Interviewer: The target is an HTH luxR-type domain-containing protein from Actinomycetes.

Target sequence: MSRHTITERHMRAMLDVVDDARHADSREVPPLILLEGLGRLVPCDLAEFSELDIPTRRVLAGQAVEYGGHYPEPDDEVWYRWRHQHPHCVDVERSHGHLEVAQMSDYMGVRDFRNLALFSDYMRPFVNMLVVALPTAPGRMRKFHFSRENARPFTERDLLTMQLLRPHLIALYREAARRRHEPVRLTPRELDVLRAVANGLSTEDIAGQLVVSTSTVRKHLENTYRKLGVSSRTAALARVFPDPDLP

Starting minibinder: KDDLIEEFTEIVVEGLESGGLDDLLEKVKDFFRSNPITLEDILDLALEFLKIIVEFVAENDDDDDDADEKLSKLVKLYEEVIPVMEDIYDNR

The predicted pose of the binder on its target:
């Protein structure tokens, strides 16, 4: 089979992923269904979207889908310490998202990469990453990235798939970001739950305090995260209770 | 609808063989301006465009420099056409 062969079924799957995301009833940035679909098209152990403001180190948006197991969130301060060790990371940041789709192992071989502090302190267990950078203002980073634990490179088909999808991902990001700026109405109950989370209460503590079941608390949190367009506790709190000294 | 897809395909295929990227892009932009394009049409045209690219890749050796140049042209065209499609979608 030619490494360049993309079947009509694969092409249809690519466009179905875009169409499903465009019609998703979601305020997430990006919709989770988009990231799930991309990880099915290009198999990986972890599929992610990240949007960062680099000078302030603030997470603007984030989403992840795990395929290879549970991956604890690494310390972002370690990323900022070592990110410039890898020429692909340098190019992604310097280009302001005007970079062709590429994988880290094409910039630096896996053996050399494993010798970097970036790998040992932050990227482990992932030895390779396919990156789809999206255009952004200077000082920001906006990308989809697909990580693998094994050294097997992404194929030319994988790269072509993401290269062809990149314009659609830009469009989907723009629509999702537009919706993110629309007013978000949290119910008083949703806000109460989120305040309790901000105060460090566990799901069980919140359930007890509000006199509801833990499943009710989880449902409120899921609905709140969906309304805010976030997938993590940290991003939700940042969205609702912003630090006035940050953008 | 089939006529719309056929016209679009002809524009892309003929432009790939005979013109520069800028000329091809202008023909594609004129096509979108001249036709009543629905969202469903945009999705169908995007699929047909991808089919053209994939068939081109399937029919050509990856060691052929002329084929690599044409593929690069096709991919670049695809990337530049998407904003035009989105403008039509956003004005709905």
């Amino acid at each position: 089979m030619s490494r360049h062969t993309i079947t009509e079924r694969h092409m249809r799957a690519m466009l179905d992923v875009v169409d499903d995301a465009r019609h998703a009833d979601s305020r997430e940035v990006p919709p989770l269904i988009l990231l799930e679909g991309l990880g099915r098209l290009v198999p990986c152990d972890l599929a992610e979207f990240s949007e960062l403001d680099i000078p302030t180190r603030r997470v603007l948006a984030g989403q992840a889908v795990e395929y290879g197991g549970h991956y604890p969130e690494p310390d972002d301060e370690v990323w900022y310490r070592w990110r410039h060790q890898h020429p692909h990371c340098v190019d992604v940041e310097r280009s302001h998202g005007h970079l062709e789709v590429a994988q880290m192992s094409d910039y630096m071989g896996v053996r050399d990469f494993r010798n970097l502090a970036l790998f040992s302190d932050y990227m482990r267990p992932f030895v390779n990453m396919l990156v789809v950078a999206l255009p952004t203002a200077p000082g920001r980073m906006r990308k989809f990235h697909f990580s693998r634990e094994n050294a097997r490179p992404f194929t030319e088909r994988d790269l072509l798939t993401m290269q062809l999808l990149r314009p659609h991902l830009i469009a989907l990001y723009r629509e999702a970001a537009r919706r993110r700026h629309e007013p978000v109405r949290l119910t008083p109950r949703e806000l109460d739950v989120l305040r309790a989370v901000a105060n460090g209460l566990s799901t069980e503590d919140i359930a007890g305090q509000l006199v509801v079941s833990t499943s009710t608390v989880r449902k409120h949190l899921e609905n709140t995260y969906r309304k805010l367009g976030v997938s993590s506790r940290t991003a939700a709190l940042a969205r609702v209770f912003p630090d006035p000294d940050l953008p | 609808k089939d006529d719309l897809i056929e016209e679009f395909t002809e524009i892309v295929v003929e432009g790939l063989e005979s013109g520069g990227l800028d000329d091809l892009l202008e023909k594609v932009k004129d096509f979108f301006r001249s036709n009543p394009i629905t969202l469903e049409d945009i999705l169908d045209l995007a699929l047909e465009f991808l089919k053209i690219i994939v068939e081109f890749v399937a029919e050509n050796d990856d060691d052929d420099d002329d084929a690599d140049e044409k593929l690069s042209k096709l991919v670049k065209l695809y990337e530049e056409v998407i904003p035009v499609m989105e403008d039509i979608y956003d004005n709905r």

Designer: All structures and binding effects here are computed, not measured.

Interviewer: What is the predicted effect of the binder mutation Leu50Ala on binding?

Designer: Decline. Leu50, in helix 3, rests against target Met11, Leu15 and Leu164. With alanine, no reliable complex emerges, probably because a methyl group cannot fill that hydrophobic space.

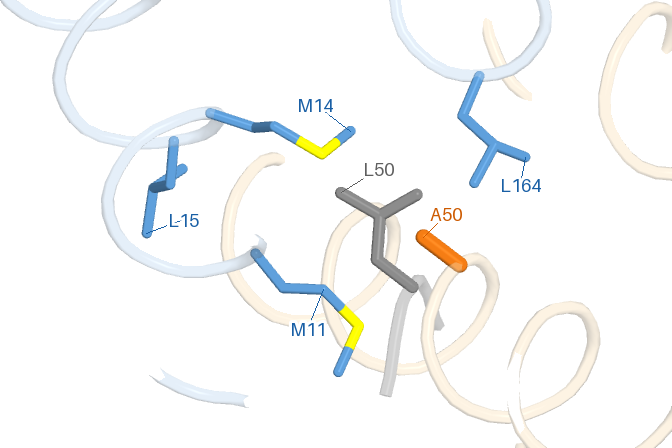
Leu50Ala near target Met11, Met14, Leu15 and Leu164, with the old side chain gray, the new one orange and target residues blue. Each close-up shows one of several predicted models, with close polar atoms joined by dashes; the text goes by what most predictions agree on, which may be fewer bonds.

Interviewer: Would Leu39Glu/Glu86Met give me a better predicted binder?

Designer: Yes, and both mutations carry forward. In helix 4, Met86 keeps glutamate's contact with target Ala171 and adds Arg22, while position 39 in helix 3 remains peripheral. Two contacts elsewhere disappear. Methionine's flexible nonpolar chain may help, but the mutations share the credit.

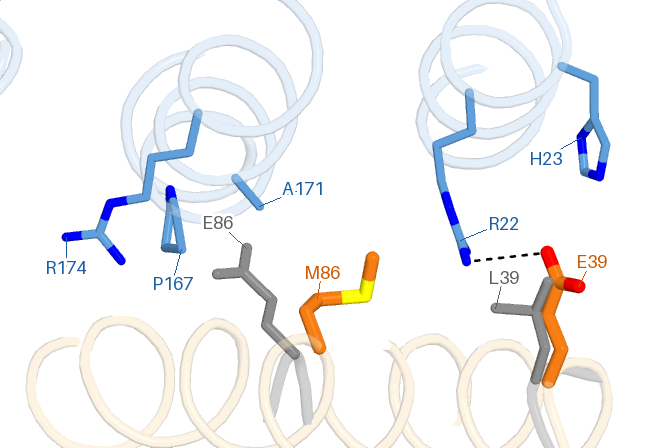
Leu39Glu/Glu86Met near target Arg22, His23 and Ala171.

Interviewer: Is Glu39Leu/Ala58Leu predicted to bind worse than the best design so far?

Designer: Yes, worse, with no dependable placement on the target. Glu39 only grazes target His23, and Ala58 has no consistent contact, so the interface explains little.

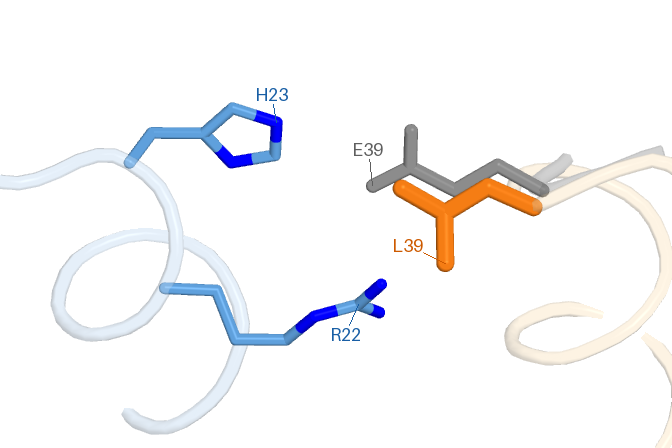
Glu39Leu overlaid on the earlier complex, near target Arg22 and His23.

Interviewer: What verdict would you give Val54Met?

Designer: Favourable; predicted binding rises, and we keep it. Both side chains meet target Ile6 and Met11 from helix 3, and binder Val57 regains contact with target His4. The longer methionine may fit that greasy surface more closely.

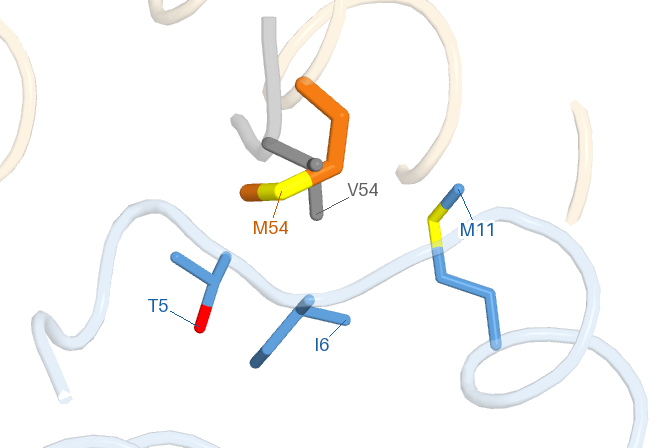
Val54Met near target Ile6 and Met11.

Interviewer: How would you sum up the predicted effect of Leu47Arg?

Designer: A steep decline. Leu47 lies against target Met11, Arg12 and Leu15, whereas arginine yields no convincing complex. In this arrangement, it probably brings positive charge into a largely nonpolar patch beside another arginine.

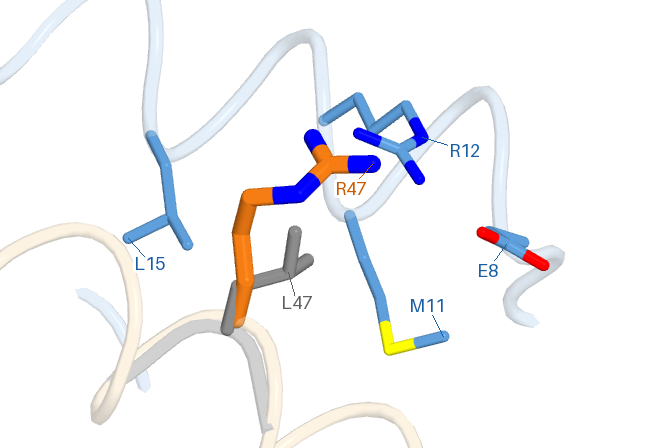
Leu47Arg overlaid on the earlier complex, near target Met11, Arg12 and Leu15.

Interviewer: Should I expect a better binder from Ile82Thr?

Designer: No, an equivalent one is predicted, so isoleucine stays. Threonine, similarly branched, preserves the contacts with target Pro167 and His168. New contacts with target Arg22 elsewhere bring no net benefit.

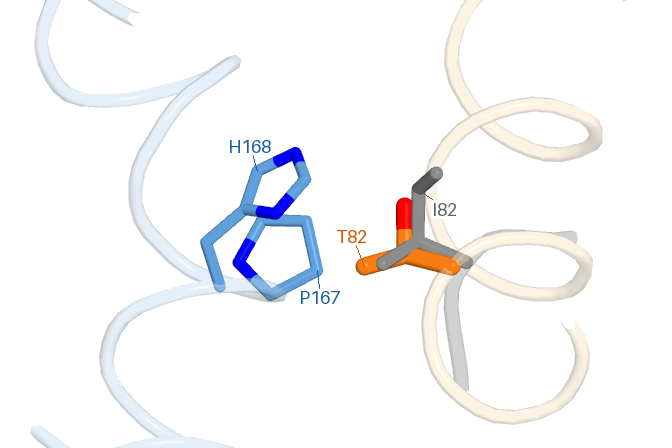
Ile82Thr near target Pro167 and His168.

Interviewer: Is Ile53Val expected to bind worse?

Designer: Yes, far worse. Ile53 only brushes target Leu164, yet removing one carbon leaves the docking uncertain. That light contact hardly explains it; perhaps isoleucine also supports the binder's own fold.

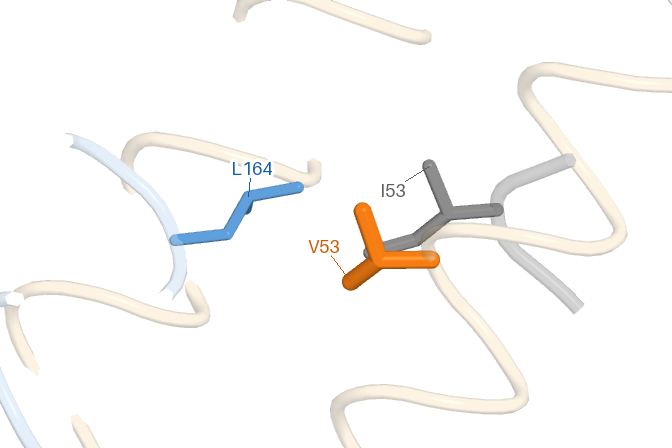
Ile53Val near target Leu164.

Interviewer: What is your verdict on Met54Phe?

Designer: Neutral; predicted binding is about level, and methionine stays. The ring retains target Ile6 and Met11 and adds Met14, Leu160 and Leu164, but binder Leu43 and Val57 lose contacts. The site seems to accept more bulk without rewarding it.

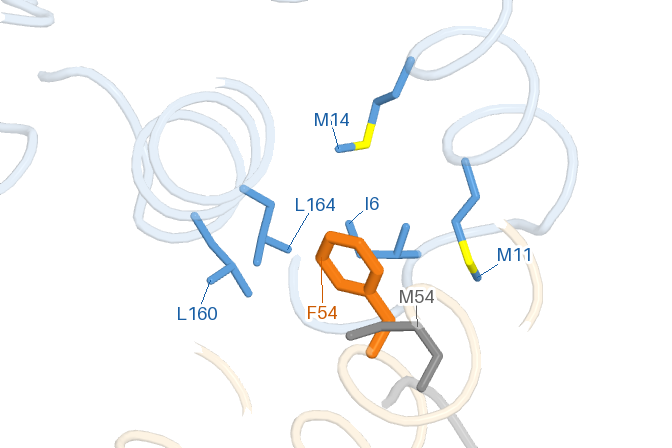
Met54Phe among target Ile6, Met11, Met14, Leu160 and Leu164.

Interviewer: Briefly, what does Val75Ser/Asp87Asn do to predicted binding?

Designer: It falls sharply, and no clear binding mode remains. In helix 4, Val75 sits against target Gln163 and Leu164, while Asp87 has no lasting partner. Losing valine's nonpolar contact is the likelier cause, though the pair doesn't establish that.

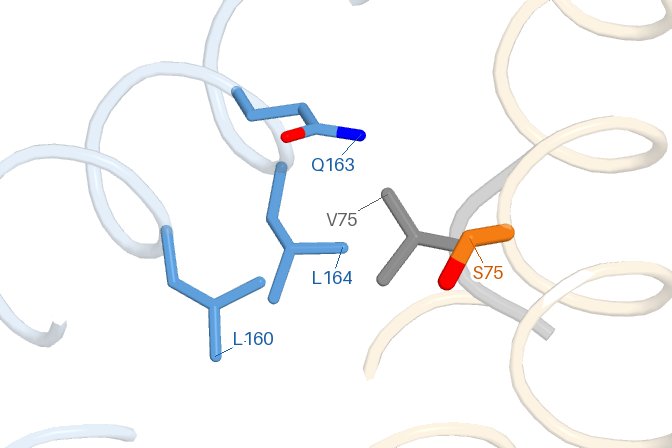
Val75Ser near target Gln163 and Leu164.

Interviewer: Would ordering Ala46Leu get me a better predicted binder?

Designer: No, a much worse one. Ala46 in helix 3 nestles against target Leu15, and leucine gives no trustworthy complex. Its branched, nonpolar side chain may fit poorly there.

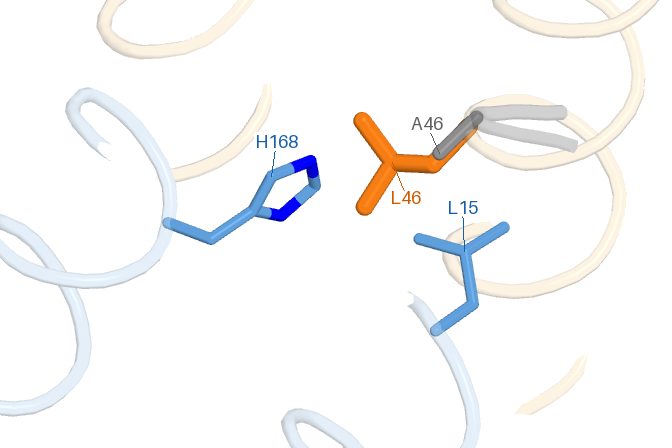
Ala46Leu overlaid on the earlier complex, near target Leu15 and His168.

Interviewer: Is Ala46Arg predicted to be worse than the best design so far?

Designer: No, it is better, and it carries forward. Arginine keeps the contact with target Leu15 and adds a salt bridge to Asp19, while binder Asp90 replaces Glu39 in pairing with target Arg22. Size alone evidently isn't leucine's problem: a flexible chain with a charged tip seems to suit this spot.

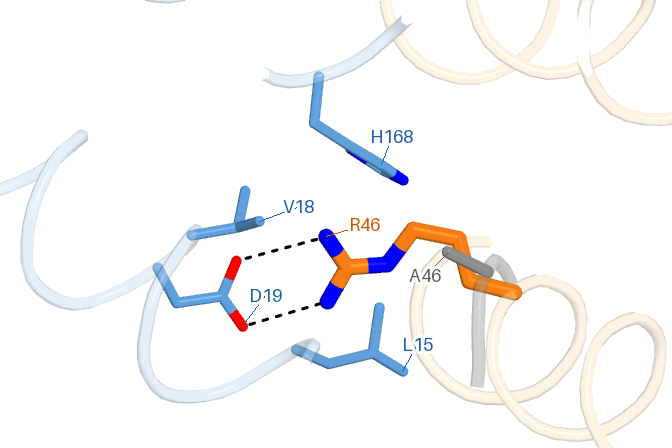
Ala46Arg near target Leu15 and Asp19.

Interviewer: How do you judge Val75Gln?

Designer: Strongly unfavourable; predicted binding drops. Valine's contacts with target Gln163 and Leu164 give way to an unresolved complex. As with serine, a polar group seems a poor substitute, and this time the mutation stands alone.

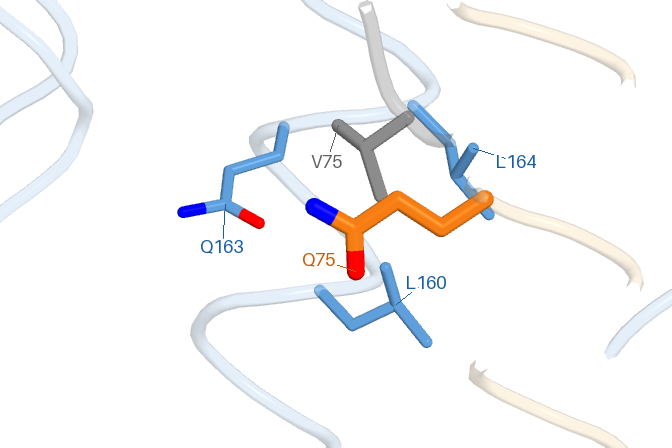
Val75Gln near target Gln163 and Leu164.

Interviewer: In short, what is the predicted consequence of Leu50Tyr/Val75Tyr?

Designer: A large decline. Tyr50 keeps leucine's partners, adds target Met14, and hydrogen-bonds to His168 and the Leu164 backbone. Tyr75 retains target Gln163 but exchanges Leu164 for Leu160, and binder Lys51 loses target Met11. Despite the added bonds, two large rings may strain the fit; neither can be blamed individually.

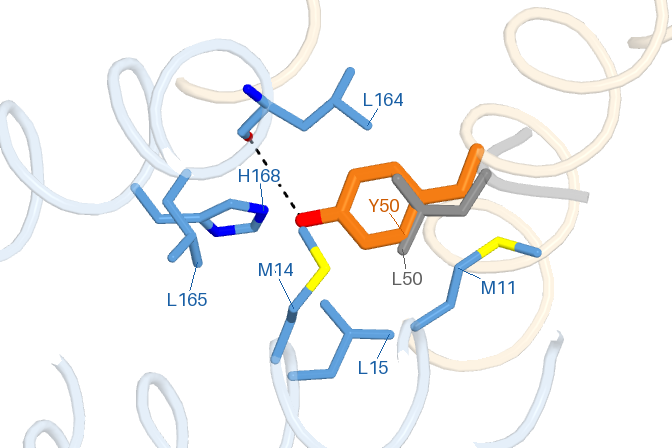
Leu50Tyr near target Met11, Met14, Leu15, Leu164 and His168.

Interviewer: Would Ile5Leu/Tyr78Asn give me a better predicted binder?

Designer: Yes, and both are kept. Position 5, in helix 1, stays off the interface. In helix 4, Asn78 gives up tyrosine's packing against target Leu164 and Pro167, keeps the hydrogen bond to His168 and adds one to the Leu164 backbone. The binder also shifts: Arg46 leaves target Leu15 and Asp19 for Ala171, Leu47 leaves target Arg12, and Asp44 pairs with target Arg22. The smaller amide may permit this reseating, but its effect isn't isolated.

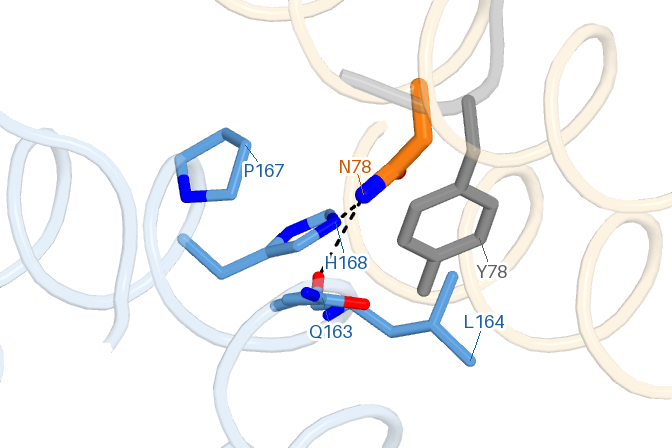
Tyr78Asn near target Leu164, Pro167 and His168.

Interviewer: Is Leu47Arg/Leu71Arg predicted to bind worse?

Designer: No, about equally, so neither is adopted. Since the shift, Leu47 faces target Leu15, Val18 and Asp19. Arginine loses Val18 but forms a salt bridge with Asp19, which may be why it is tolerated now. Arg71, in helix 4, gives up target Leu160 and gains a hydrogen bond to His4. Elsewhere, salt bridges to target Arg174 vanish.

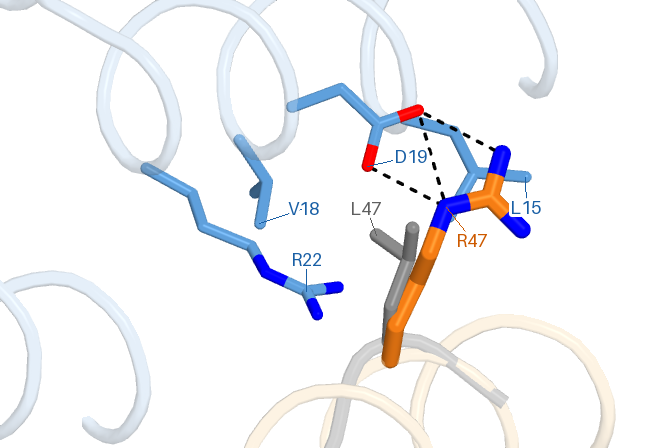
Leu47Arg near target Leu15, Val18 and Asp19.

Interviewer: What is the verdict on Glu39Thr/Glu55Ile?

Designer: Neutral; predicted binding is essentially flat, and we keep neither. Threonine forfeits Glu39's salt bridge with target Arg178, while Ile55 in helix 3 settles against target Met11, which glutamate only skims. The changes may cancel, or both may matter little.

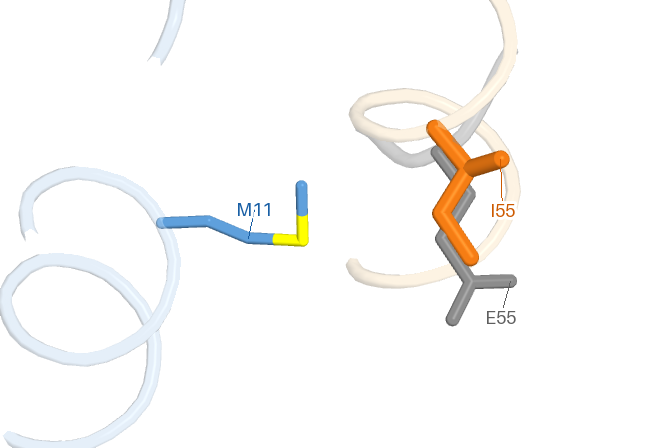
Glu55Ile near target Met11.

Interviewer: What change in predicted binding comes from Leu71Arg alone?

Designer: Negligible, so leucine stays. Arginine again trades packing on target Leu160 for a hydrogen bond to His4, and the binder gains contacts with target Ser2. This also suggests that Arg71 was not masking a large penalty from Arg47 in the earlier pair.

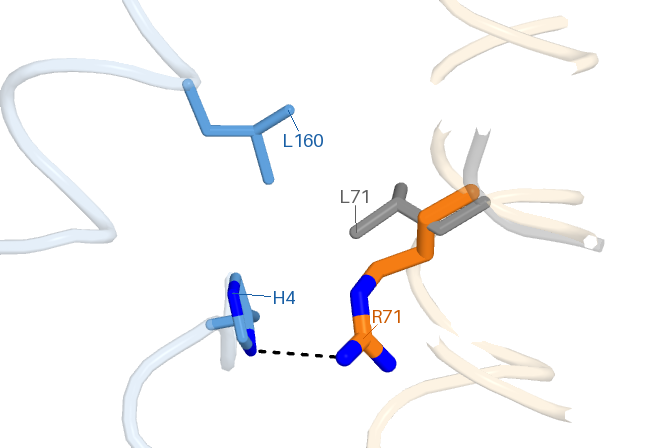
Leu71Arg near target His4 and Leu160.

Interviewer: Which design is best overall?

Designer: The one carrying Ile5Leu/Leu39Glu/Ala46Arg/Val54Met/Tyr78Asn/Glu86Met. It is predicted to bind far better than the start, with a confidently modelled interface.

Final sequence: KDDLLEEFTEIVVEGLESGGLDDLLEKVKDFFRSNPITEEDILDLRLEFLKIIMEFVAENDDDDDDADEKLSKLVKLNEEVIPVMMDIYDNR

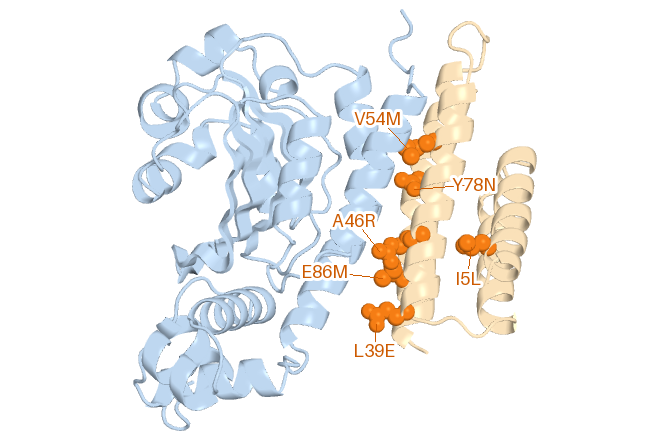
The final complex, with the target pale blue, the binder pale orange and side chains that differ from the start as orange spheres.

Interviewer: What does this target want from a binder?

Designer: The predictions favour a nonpolar centre with polar edges, supplied mainly by helices 3 and 4. Binder Leu47, Leu50 and Met54 cover the patch around target Met11, Met14, Leu15 and Val18, with methionine or phenylalanine preferred to valine at 54. Binder Asn78 hydrogen-bonds to target His168 and the Leu164 backbone, isoleucine or threonine at 82 meets target Pro167, and Met86 lies against target Ala171.

Around them, binder Arg46 pairs with target Glu175, and binder acids meet target Arg3, Arg22, Arg174 and Arg178, although not every salt bridge appears essential.

The predictions argue against shrinking binder Leu50 or Ile53, leucine at 46, polar replacements for Val75, and tyrosines at both 50 and 75. Arginine at 47 is tolerated only in the arrangement where it reaches target Asp19, so judge each side chain by its current neighbours, and don't assume that more contacts mean stronger predicted binding.